Student: What surface does this nanobody cover on its target, an alpha/beta fold hydrolase from Streptomyces?

Tutor: The modelled site takes in a strand near the start of the chain, along with neighbouring loops and helices. Nothing here is measured in a lab: structures and outcomes alike are computed.

Student: Here is the target, possibly a single domain of the enzyme: MAESVAHYDWGGDGPPLVLLHGLAGYAGEWEAVAVRLRARGHRVVAMDLRGHGDSERKPGDTGASAHARDVAGLLDRLGLGPAVLVGQSLGGRVALRTAHEHPRLVRALALVEADARPASDVRPT

And here is the starting binder: QVKLEESGGGSVQTGGSLRLTCAASGRIDSSYVMGWFRQAPGKEREFVSGIILGDGHSGYADSVKGRFTISRDNAKNTVDLQMNSLKPEDTAIYYCAALKGNYITTRASRWDYWGQGTQVTVSS

Folding the sequences together gives this model.
Amino acid sequence: MAESVAHYDWGGDGPPLVLLHGLAGYAGEWEAVAVRLRARGHRVVAMDLRGHGDSERKPGDTGASAHARDVAGLLDRLGLGPAVLVGQSLGGRVALRTAHEHPRLVRALALVEADARPASDVRPT
Amino acid sequence: QVKLEESGGGSVQTGGSLRLTCAASGRIDSSYVMGWFRQAPGKEREFVSGIILGDGHSGYADSVKGRFTISRDNAKNTVDLQMNSLKPEDTAIYYCAALKGNYITTRASRWDYWGQGTQVTVSS
């Protein structure tokens, strides 16, 4: 079953975006991007992927299907969907798997290469 | 730097209502989020509701959606939690909390400021 994941909710009434961080990251890295997307009218949410941030740090299953179930579970708990999934690195792979396994929950994908925060703010975990 | 004081707790029968108020003092402004957590005996604190002071976006735990309403009054620096259709499962100490930021998070460890708590008891 989907794990209970930690998330950040910037609000908004428009089409939902779910922001998915990369390896060794966490959802708070998206803050500057989330503020700009919120200002443009989107509903903006980010989650800590399993094994990261304030989500379960020692999950029993780290496979792509487990990550996808986590995204689907978050959308269900928040009453959101279909959403655009914005993914960087690992988050991009999670977004792709979620679109494959839960296509009715995913409106579109945006795969990004750039770090969501200035490099000077990155901390090893 | 921010102090939080809860009021409005008490005892009520199942189906009743209570209104909690959190008054904030110190350096609090529209760059903050305020909200409520609760802790029942033997359980961890859990998120109840939050509101972004800058734009009024609010969020709720699934267990209280449709029954509880959070609202803000930025002129008074207060946040209210209207609790309707109360159940015995809502019995807990309710804590006001605040964090500097423009997001609501369900993780208690991310909230920087806490009140002392107010008891809510819902009897059968």
């Amino acid at each position: 079953m989907a794990e209970s994941v930690a998330h950040y909710d910037w609000g908004g009434d428009g089409p939902p975006l779910v922001l998915l961080h990369g390896l060794a990251g966490y959802a708070g890295e998206w803050e500057a991007v989330a503020v700009r997307l919120r200002a443009r009218g989107h509903r903006v949410v980010a989650m800590d992927l399993r094994g990261h941030g304030d989500s379960e740090r020692k999950p029993g299953d780290t496979g792509a299907s487990a990550h996808a179930r986590d995204v689907a579970g978050l959308l269900d708990r928040l009453g959101l969907g279909p959403a655009v999934l914005v993914g960087q690195s690992l988050g991009g792979r999670v977004a792709l798997r979620t679109a494959h396994e839960h296509p009715r929950l995913v409106r579109a994908l945006a795969l990004v290469e750039a770090d969501a925060r200035p490099a000077s703010d990155v901390r090893p975990t | 730097q921010v102090k939080l004081e809860e009021s409005g707790g008490g005892s009520v029968q199942t189906g009743g209502s209570l209104r909690l108020t959190c008054a904030a003092s110190g350096r609090i402004d529209s760059s903050y989020v305020m909200g409520w957590f609760r802790q029942a005996p033997g359980k961890e604190r859990e998120f109840v509701s939050g509101i972004i002071l800058g734009d009024g976006h609010s969020g709720y735990a699934d267990s209280v959606k449709g029954r509880f309403t959070i609202s803000r009054d930025n002129a008074k620096n207060t946040v209210d939690l209207q609790m309707n259709s109360l159940k015995p499962e809502d019995t807990a100490i309710y804590y006001c909390a605040a964090l500097k930021g423009n997001y609501i998070t369900t993780r208690a460890s991310r909230w920087d400021y806490w009140g002392q708590g107010t008891q809510v008891t819902v009897s059968s």

Numbering is sequential along each chain, with no antibody scheme. What's the effect of Asp55→Gly, in the binder's CDR2 loop?

Tutor: We compare each variant with the reference, the best design so far. For now that is the starting binder, which has no reliable placement on the target, so its residues have no contacts to describe. The predicted effect is neutral, and Asp55 stays. The glycine finds no lasting partner.

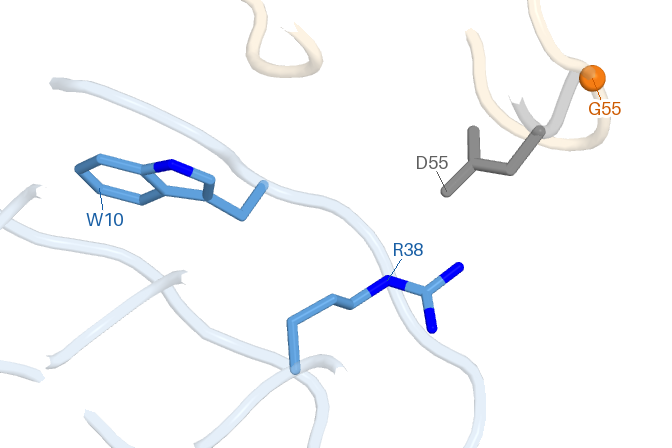
Asp55→Gly near target Trp10 and Arg38, with the old side chain gray, the new residue orange and the target's residues blue. Each close-up shows one of several predicted models, with close polar atoms joined by dashes; the discussion ignores those that don't recur across predictions.

Student: Can you tell me whether Thr106→Ser + Arg110→Tyr, in CDR3, damages the interface?

Tutor: Yes, binding likely suffers. The loop loses a methyl group and a positive charge, but with the binder's position still uncertain, no contact explains the drop.

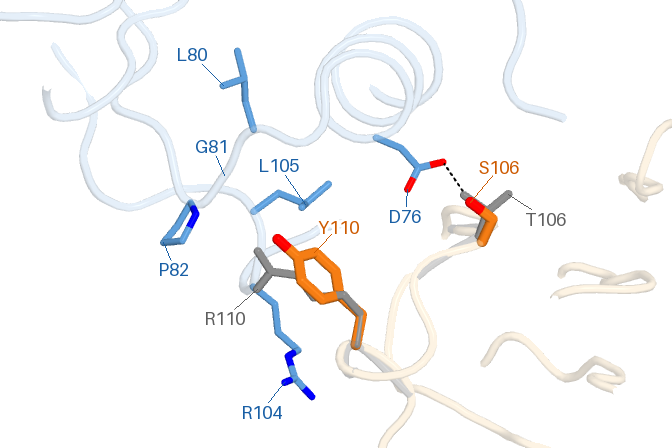
Thr106→Ser + Arg110→Tyr near target Asp76, Leu80 and Arg104, with the old binder laid onto the new pose.

Student: Is Thr105→Leu + Arg107→Asn, also in CDR3, something I'd regret ordering?

Tutor: Probably; predicted binding gets worse. One position becomes greasier and the other loses its charge. The variant settles nowhere clearly, and either swap could be responsible.

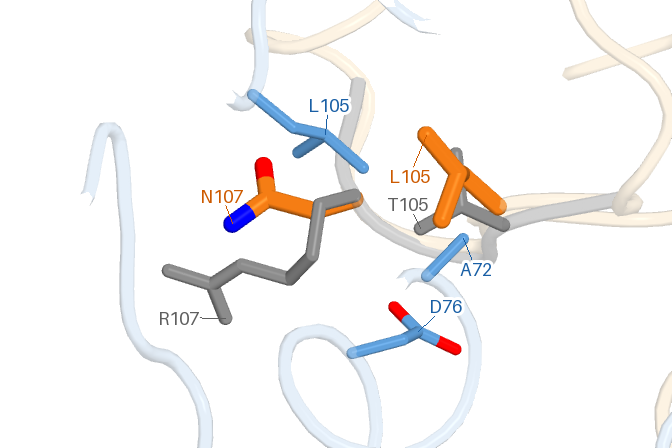
Thr105→Leu + Arg107→Asn near target Ala72, Asp76 and Leu105, with the old binder laid onto the new pose.

Student: What happens to binding in the CDR3 variant Tyr103→Phe + Arg110→Tyr?

Tutor: It likely goes down. Position 103 loses its hydroxyl and position 110 trades a charge for a ring, but there is no dependable structure to show which matters.

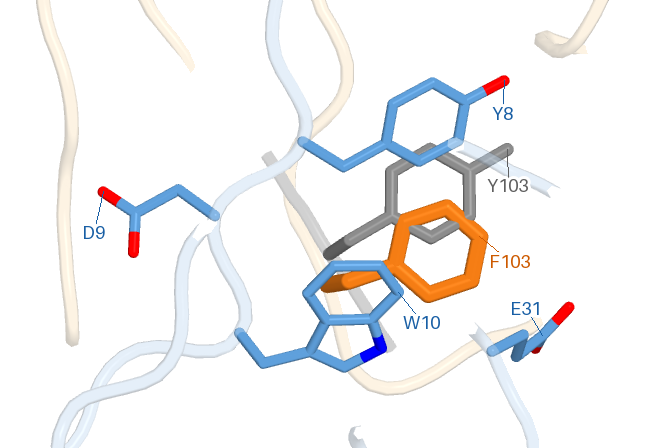
Tyr103→Phe beside target Tyr8, Asp9, Trp10 and Glu31.

Student: What's the effect of His57→Gln + Tyr103→His, spanning CDR2 and CDR3?

Tutor: Negative, by prediction. Both new side chains can form hydrogen bonds, yet the placement stays unresolved, and so does the cause.

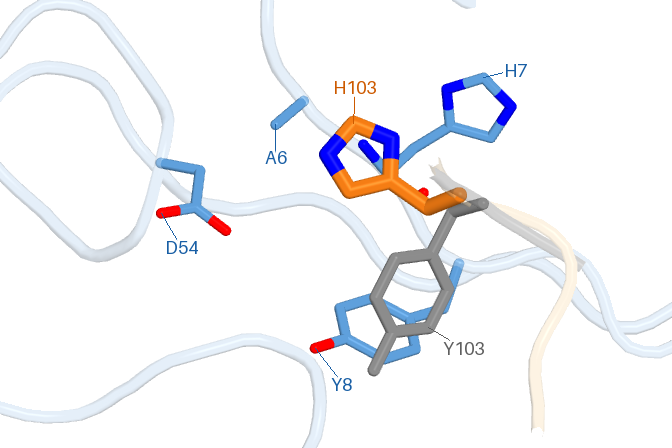
Tyr103→His near target Ala6, His7, Tyr8 and Asp54, with the old binder laid onto the new pose.

Student: Does Ser109→His + Arg110→Thr, in CDR3, damage the interface?

Tutor: Yes, binding likely suffers, again without a clear placement. Each variant that removes binder Arg110 has fared worse, which suggests the arginine is useful, though it never changes alone.

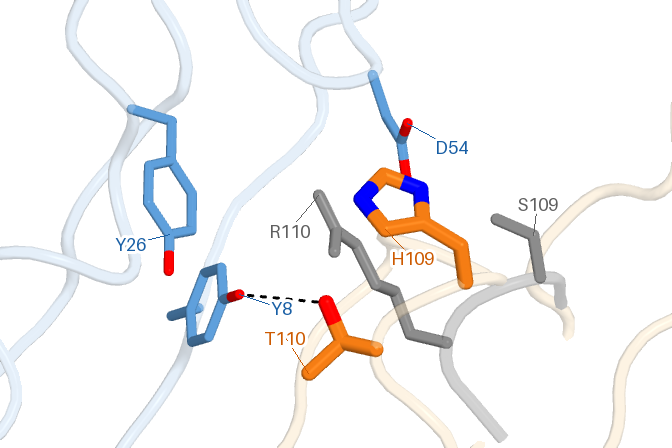
Ser109→His + Arg110→Thr beside target Tyr8, Tyr26 and Asp54.

Student: Would I regret ordering Asp55→Gly + Ile104→Ala?

Tutor: Probably; binding is expected to weaken, and no definite contacts emerge. Since Asp55→Gly alone is neutral, suspicion falls on trimming the CDR3 isoleucine, or on the combination.

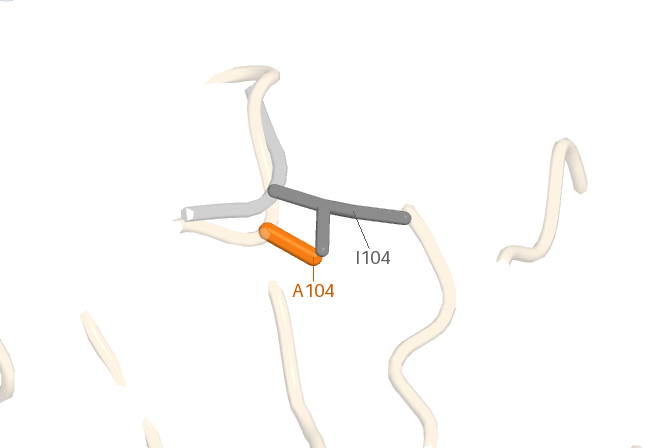
Ile104→Ala, with the old binder laid onto the new pose and no target residue close enough to draw.

Student: What happens with Tyr103→Asn alone?

Tutor: Binding likely goes down. A large aromatic side chain becomes a small polar one, so lost packing surface is plausible, but the structure is too uncertain to confirm it.

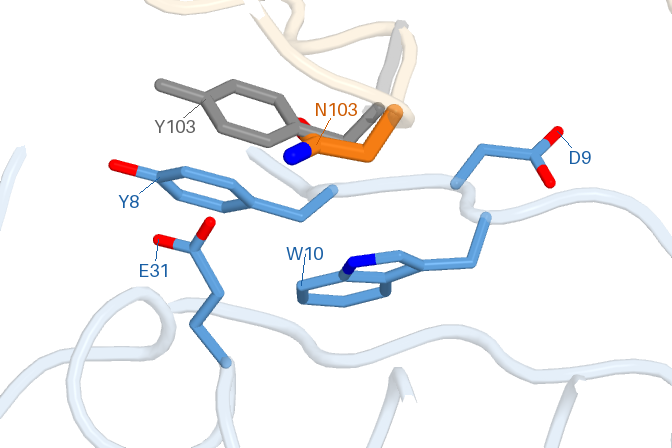
Tyr103→Asn beside target Tyr8, Asp9, Trp10 and Glu31.

Student: And what's the effect of Tyr103→Glu?

Tutor: Negative, in the prediction. There are still no trustworthy contacts, though a carboxylate would be costly to bury if this position faces a greasy surface.

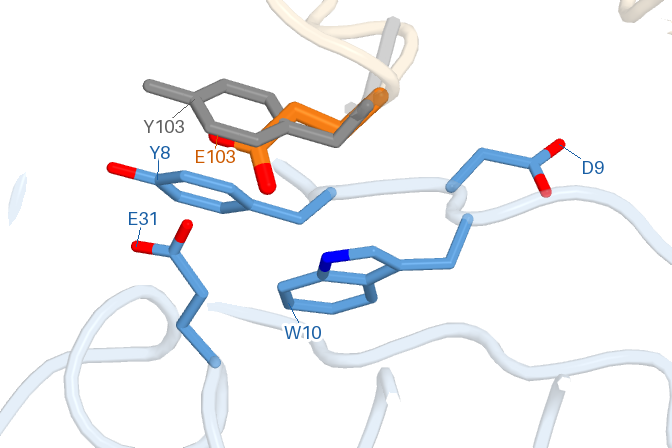
Tyr103→Glu beside target Tyr8, Asp9, Trp10 and Glu31.

Student: Can you tell me whether His57→Pro, in CDR2, harms the interface?

Tutor: Yes, binding likely suffers. Proline restricts the backbone and lacks histidine's hydrogen-bonding groups. Either could matter, as the binder remains poorly placed.

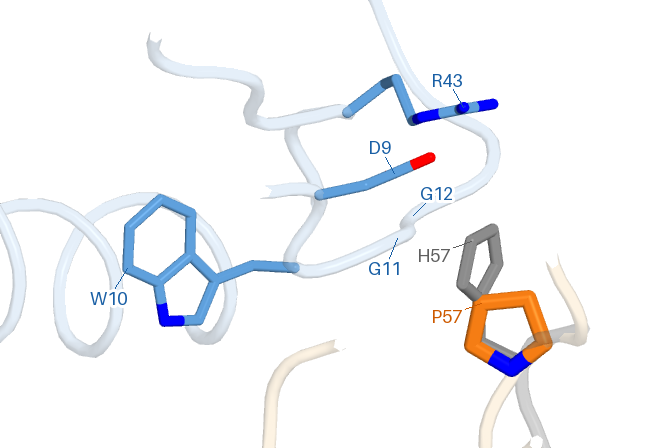
His57→Pro beside target Asp9, Gly11 and Arg43.

Student: Is the CDR3 pair Arg107→Phe + Arg110→Leu an order I'd regret?

Tutor: Probably; modelled binding gets worse. Two positive charges give way to hydrophobic groups without anchoring the binder. Perhaps this stretch needs polar partners, but no contacts establish that.

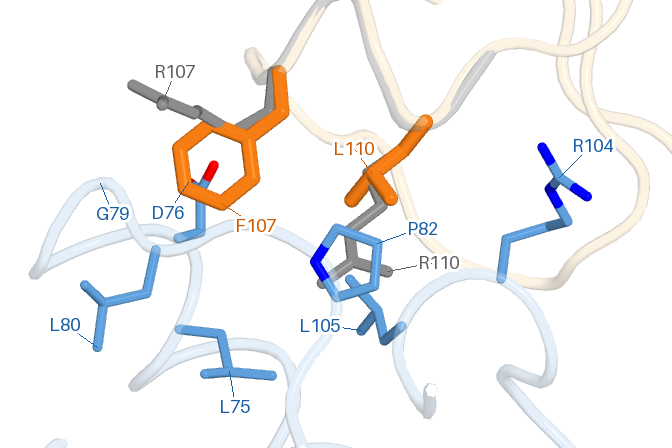
Arg107→Phe + Arg110→Leu near target Leu75, Asp76 and Leu80, with the old binder laid onto the new pose.

Student: What happens to binding with Ser109→Arg, in the same loop?

Tutor: It likely goes up, and this variant becomes the reference. The binder now takes a definite position. Arg109 itself holds no consistent contact with the target, so its contacts don't explain the gain.

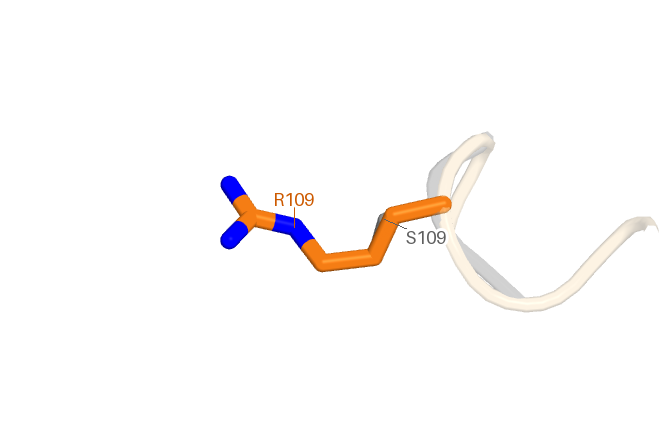
Ser109→Arg, with the old binder laid onto the new pose and no target residue close enough to draw.

Student: On that reference, what's the effect of Tyr103→Leu?

Tutor: Binder Tyr103 rests against target Tyr8 and Trp10, two aromatic residues on the same face of a strand. The predicted effect is strongly negative. The binder loses its defined position, perhaps because the shorter, branched leucine fits those rings poorly.

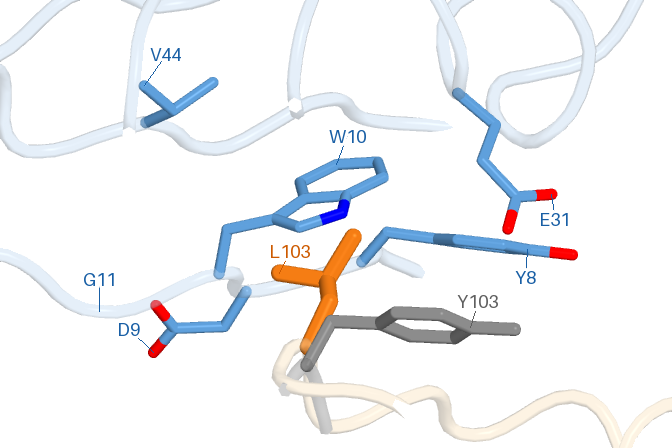
Tyr103→Leu near target Tyr8, Trp10 and Glu31, with the variant laid onto the earlier design's pose.

Student: Does Ile52→Val + Tyr103→Trp damage the interface?

Tutor: Ile52, in CDR2, only grazes target Asp9 and Trp10, while Tyr103 lies against the aromatic pair. Yes, binding likely suffers badly, and the placement becomes uncertain. Tryptophan may be too bulky here, although the valine could share the blame.

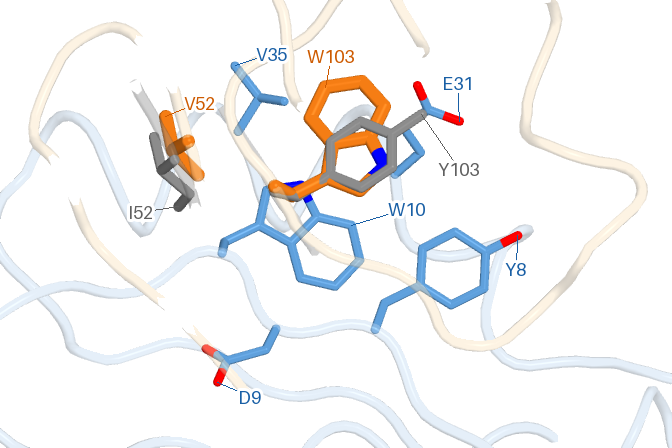
Ile52→Val + Tyr103→Trp beside target Tyr8, Asp9, Trp10 and Val35.

Student: Would I regret ordering Tyr103→Met + Thr105→Ile?

Tutor: Tyr103 touches target Tyr8 and Trp10, and Thr105 also leans on Tyr8. No, predicted binding improves greatly, making this the reference. Met103 and Ile105 keep those same partners. Elsewhere, binder Asn102 gains a hydrogen bond to target Trp10, while binder Thr106 and Arg110 settle against target His7 and Tyr26, respectively.

Flexible methionine may mould itself to the rings, and isoleucine replaces threonine's hydroxyl with hydrocarbon suited to an aromatic face. The swaps arrive together, so neither gets the credit alone.

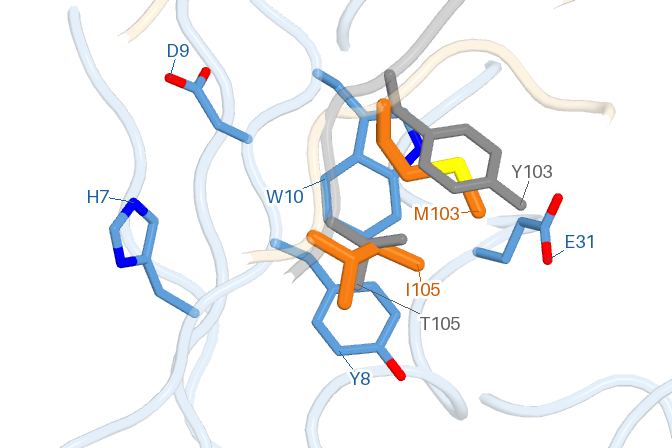
Tyr103→Met + Thr105→Ile beside target His7, Tyr8, Trp10 and Glu31.

Student: What happens in the Thr106→Asp variant?

Tutor: This CDR3 threonine sits against target His7, pairs with it backbone to backbone, and also has a further hydrogen bond to its backbone. Binding likely goes up, and the swap joins the reference. Asp106 keeps those contacts and adds a hydrogen bond to the histidine's side chain, for which a carboxylate is a good acceptor. That may outweigh the hydrogen bonds lost from binder Asn102 to target Trp10 and from binder Arg110 to target Tyr8.

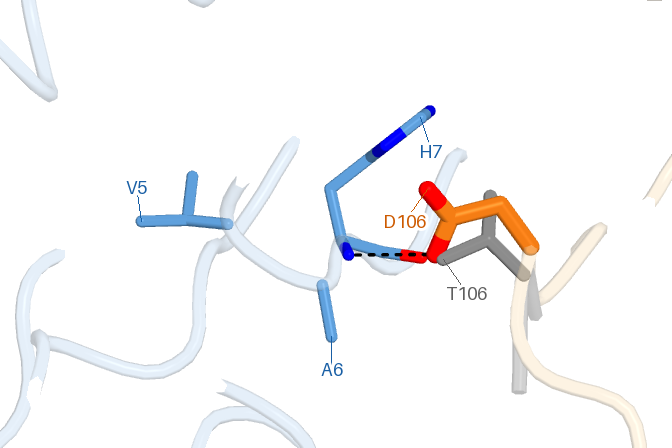
Thr106→Asp beside target Val5, Ala6 and His7.

Student: What's the effect of Arg109→Ser, restoring the starting residue?

Tutor: In the current reference, Arg109 forms a salt bridge with Asp54, in a target loop. The predicted effect is strongly negative, so arginine stays. Serine still makes a hydrogen bond to Asp54, and binder Arg110 regains its bond to target Tyr8, but these apparently cannot replace the charge pairing.

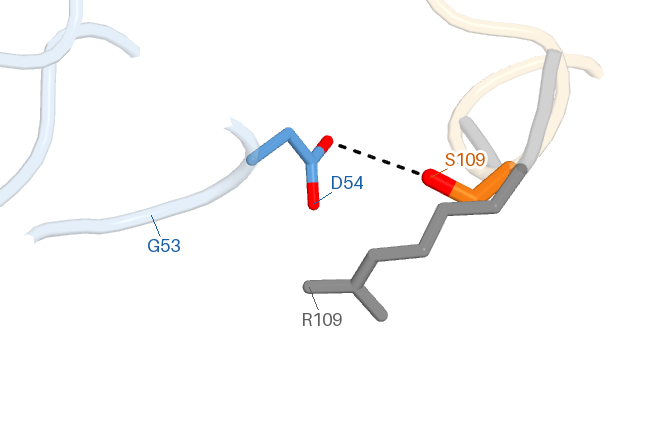
Arg109→Ser beside target Gly53 and Asp54.

Student: Can you tell me whether His57→Tyr + Leu99→Phe damages the interface?

Tutor: His57, in CDR2, hydrogen-bonds to target Asp9 and lies against it and Gly11. Leu99, in CDR3, has no regular partner on the target. No, the pair likely benefits binding, and both swaps are kept.

Tyr57 preserves the histidine's contacts and adds a hydrogen bond to target Arg43, and the bond from binder Asn102 to target Trp10 returns. Tyrosine's longer reach is a plausible reason. Phe99 makes no lasting target contact, but it might help shape the loop, so the contributions can't be separated.

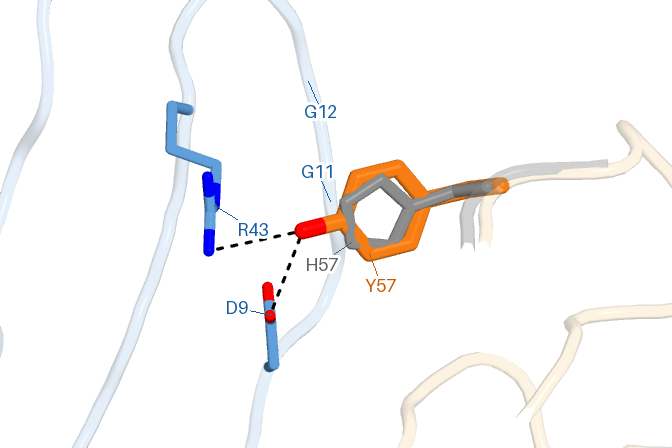
His57→Tyr beside target Asp9, Gly11, Gly12 and Arg43.

Student: Which design comes out best overall?

Tutor: That last reference, carrying His57→Tyr + Leu99→Phe + Tyr103→Met + Thr105→Ile + Thr106→Asp + Ser109→Arg. It has a well-defined modelled interface and is predicted to bind far better than the starting design.

Its sequence is: QVKLEESGGGSVQTGGSLRLTCAASGRIDSSYVMGWFRQAPGKEREFVSGIILGDGYSGYADSVKGRFTISRDNAKNTVDLQMNSLKPEDTAIYYCAAFKGNMIIDRARRWDYWGQGTQVTVSS

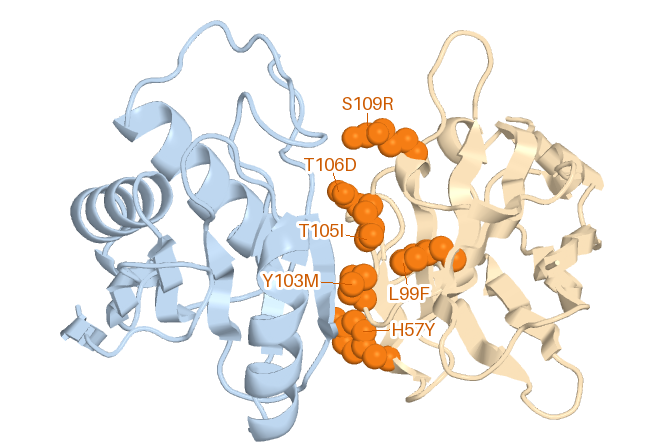
The whole final complex, with the target pale blue, the binder pale orange and the side chains that differ from the start as orange spheres.

Student: So what does this target want from a binder?

Tutor: The predictions favor a CDR3 that runs along the target's strand, with binder Ile104 and Asp106 making backbone hydrogen bonds to target Asp9 and His7. Aspartate at 106 also engages the histidine's side chain. Over target Tyr8 and Trp10, they favor the hydrophobic combination of flexible Met103 and branched Ile105, with binder Asn102 hydrogen-bonding alongside.

Around target Asp54, they favor positive charge. Binder Arg109 and Arg110 form salt bridges there, and Arg107 bonds to its backbone. The case is strongest for Arg109, which is swapped alone in both directions.

In CDR2, they favor a hydrogen-bonding ring at 57 that reaches target Asp9 and Arg43. Binder Asp55 pairs with target Arg38, though removing it from the starting design makes little difference, and framework Lys65 bonds to the backbone of target Arg77.

They disfavor proline at 57 and asparagine, glutamate or leucine at 103, so hydrophobicity alone isn't enough there. Other rings at 103, alanine at 104 and replacements for Arg107 or Arg110 also look best avoided, although that evidence comes only from paired swaps.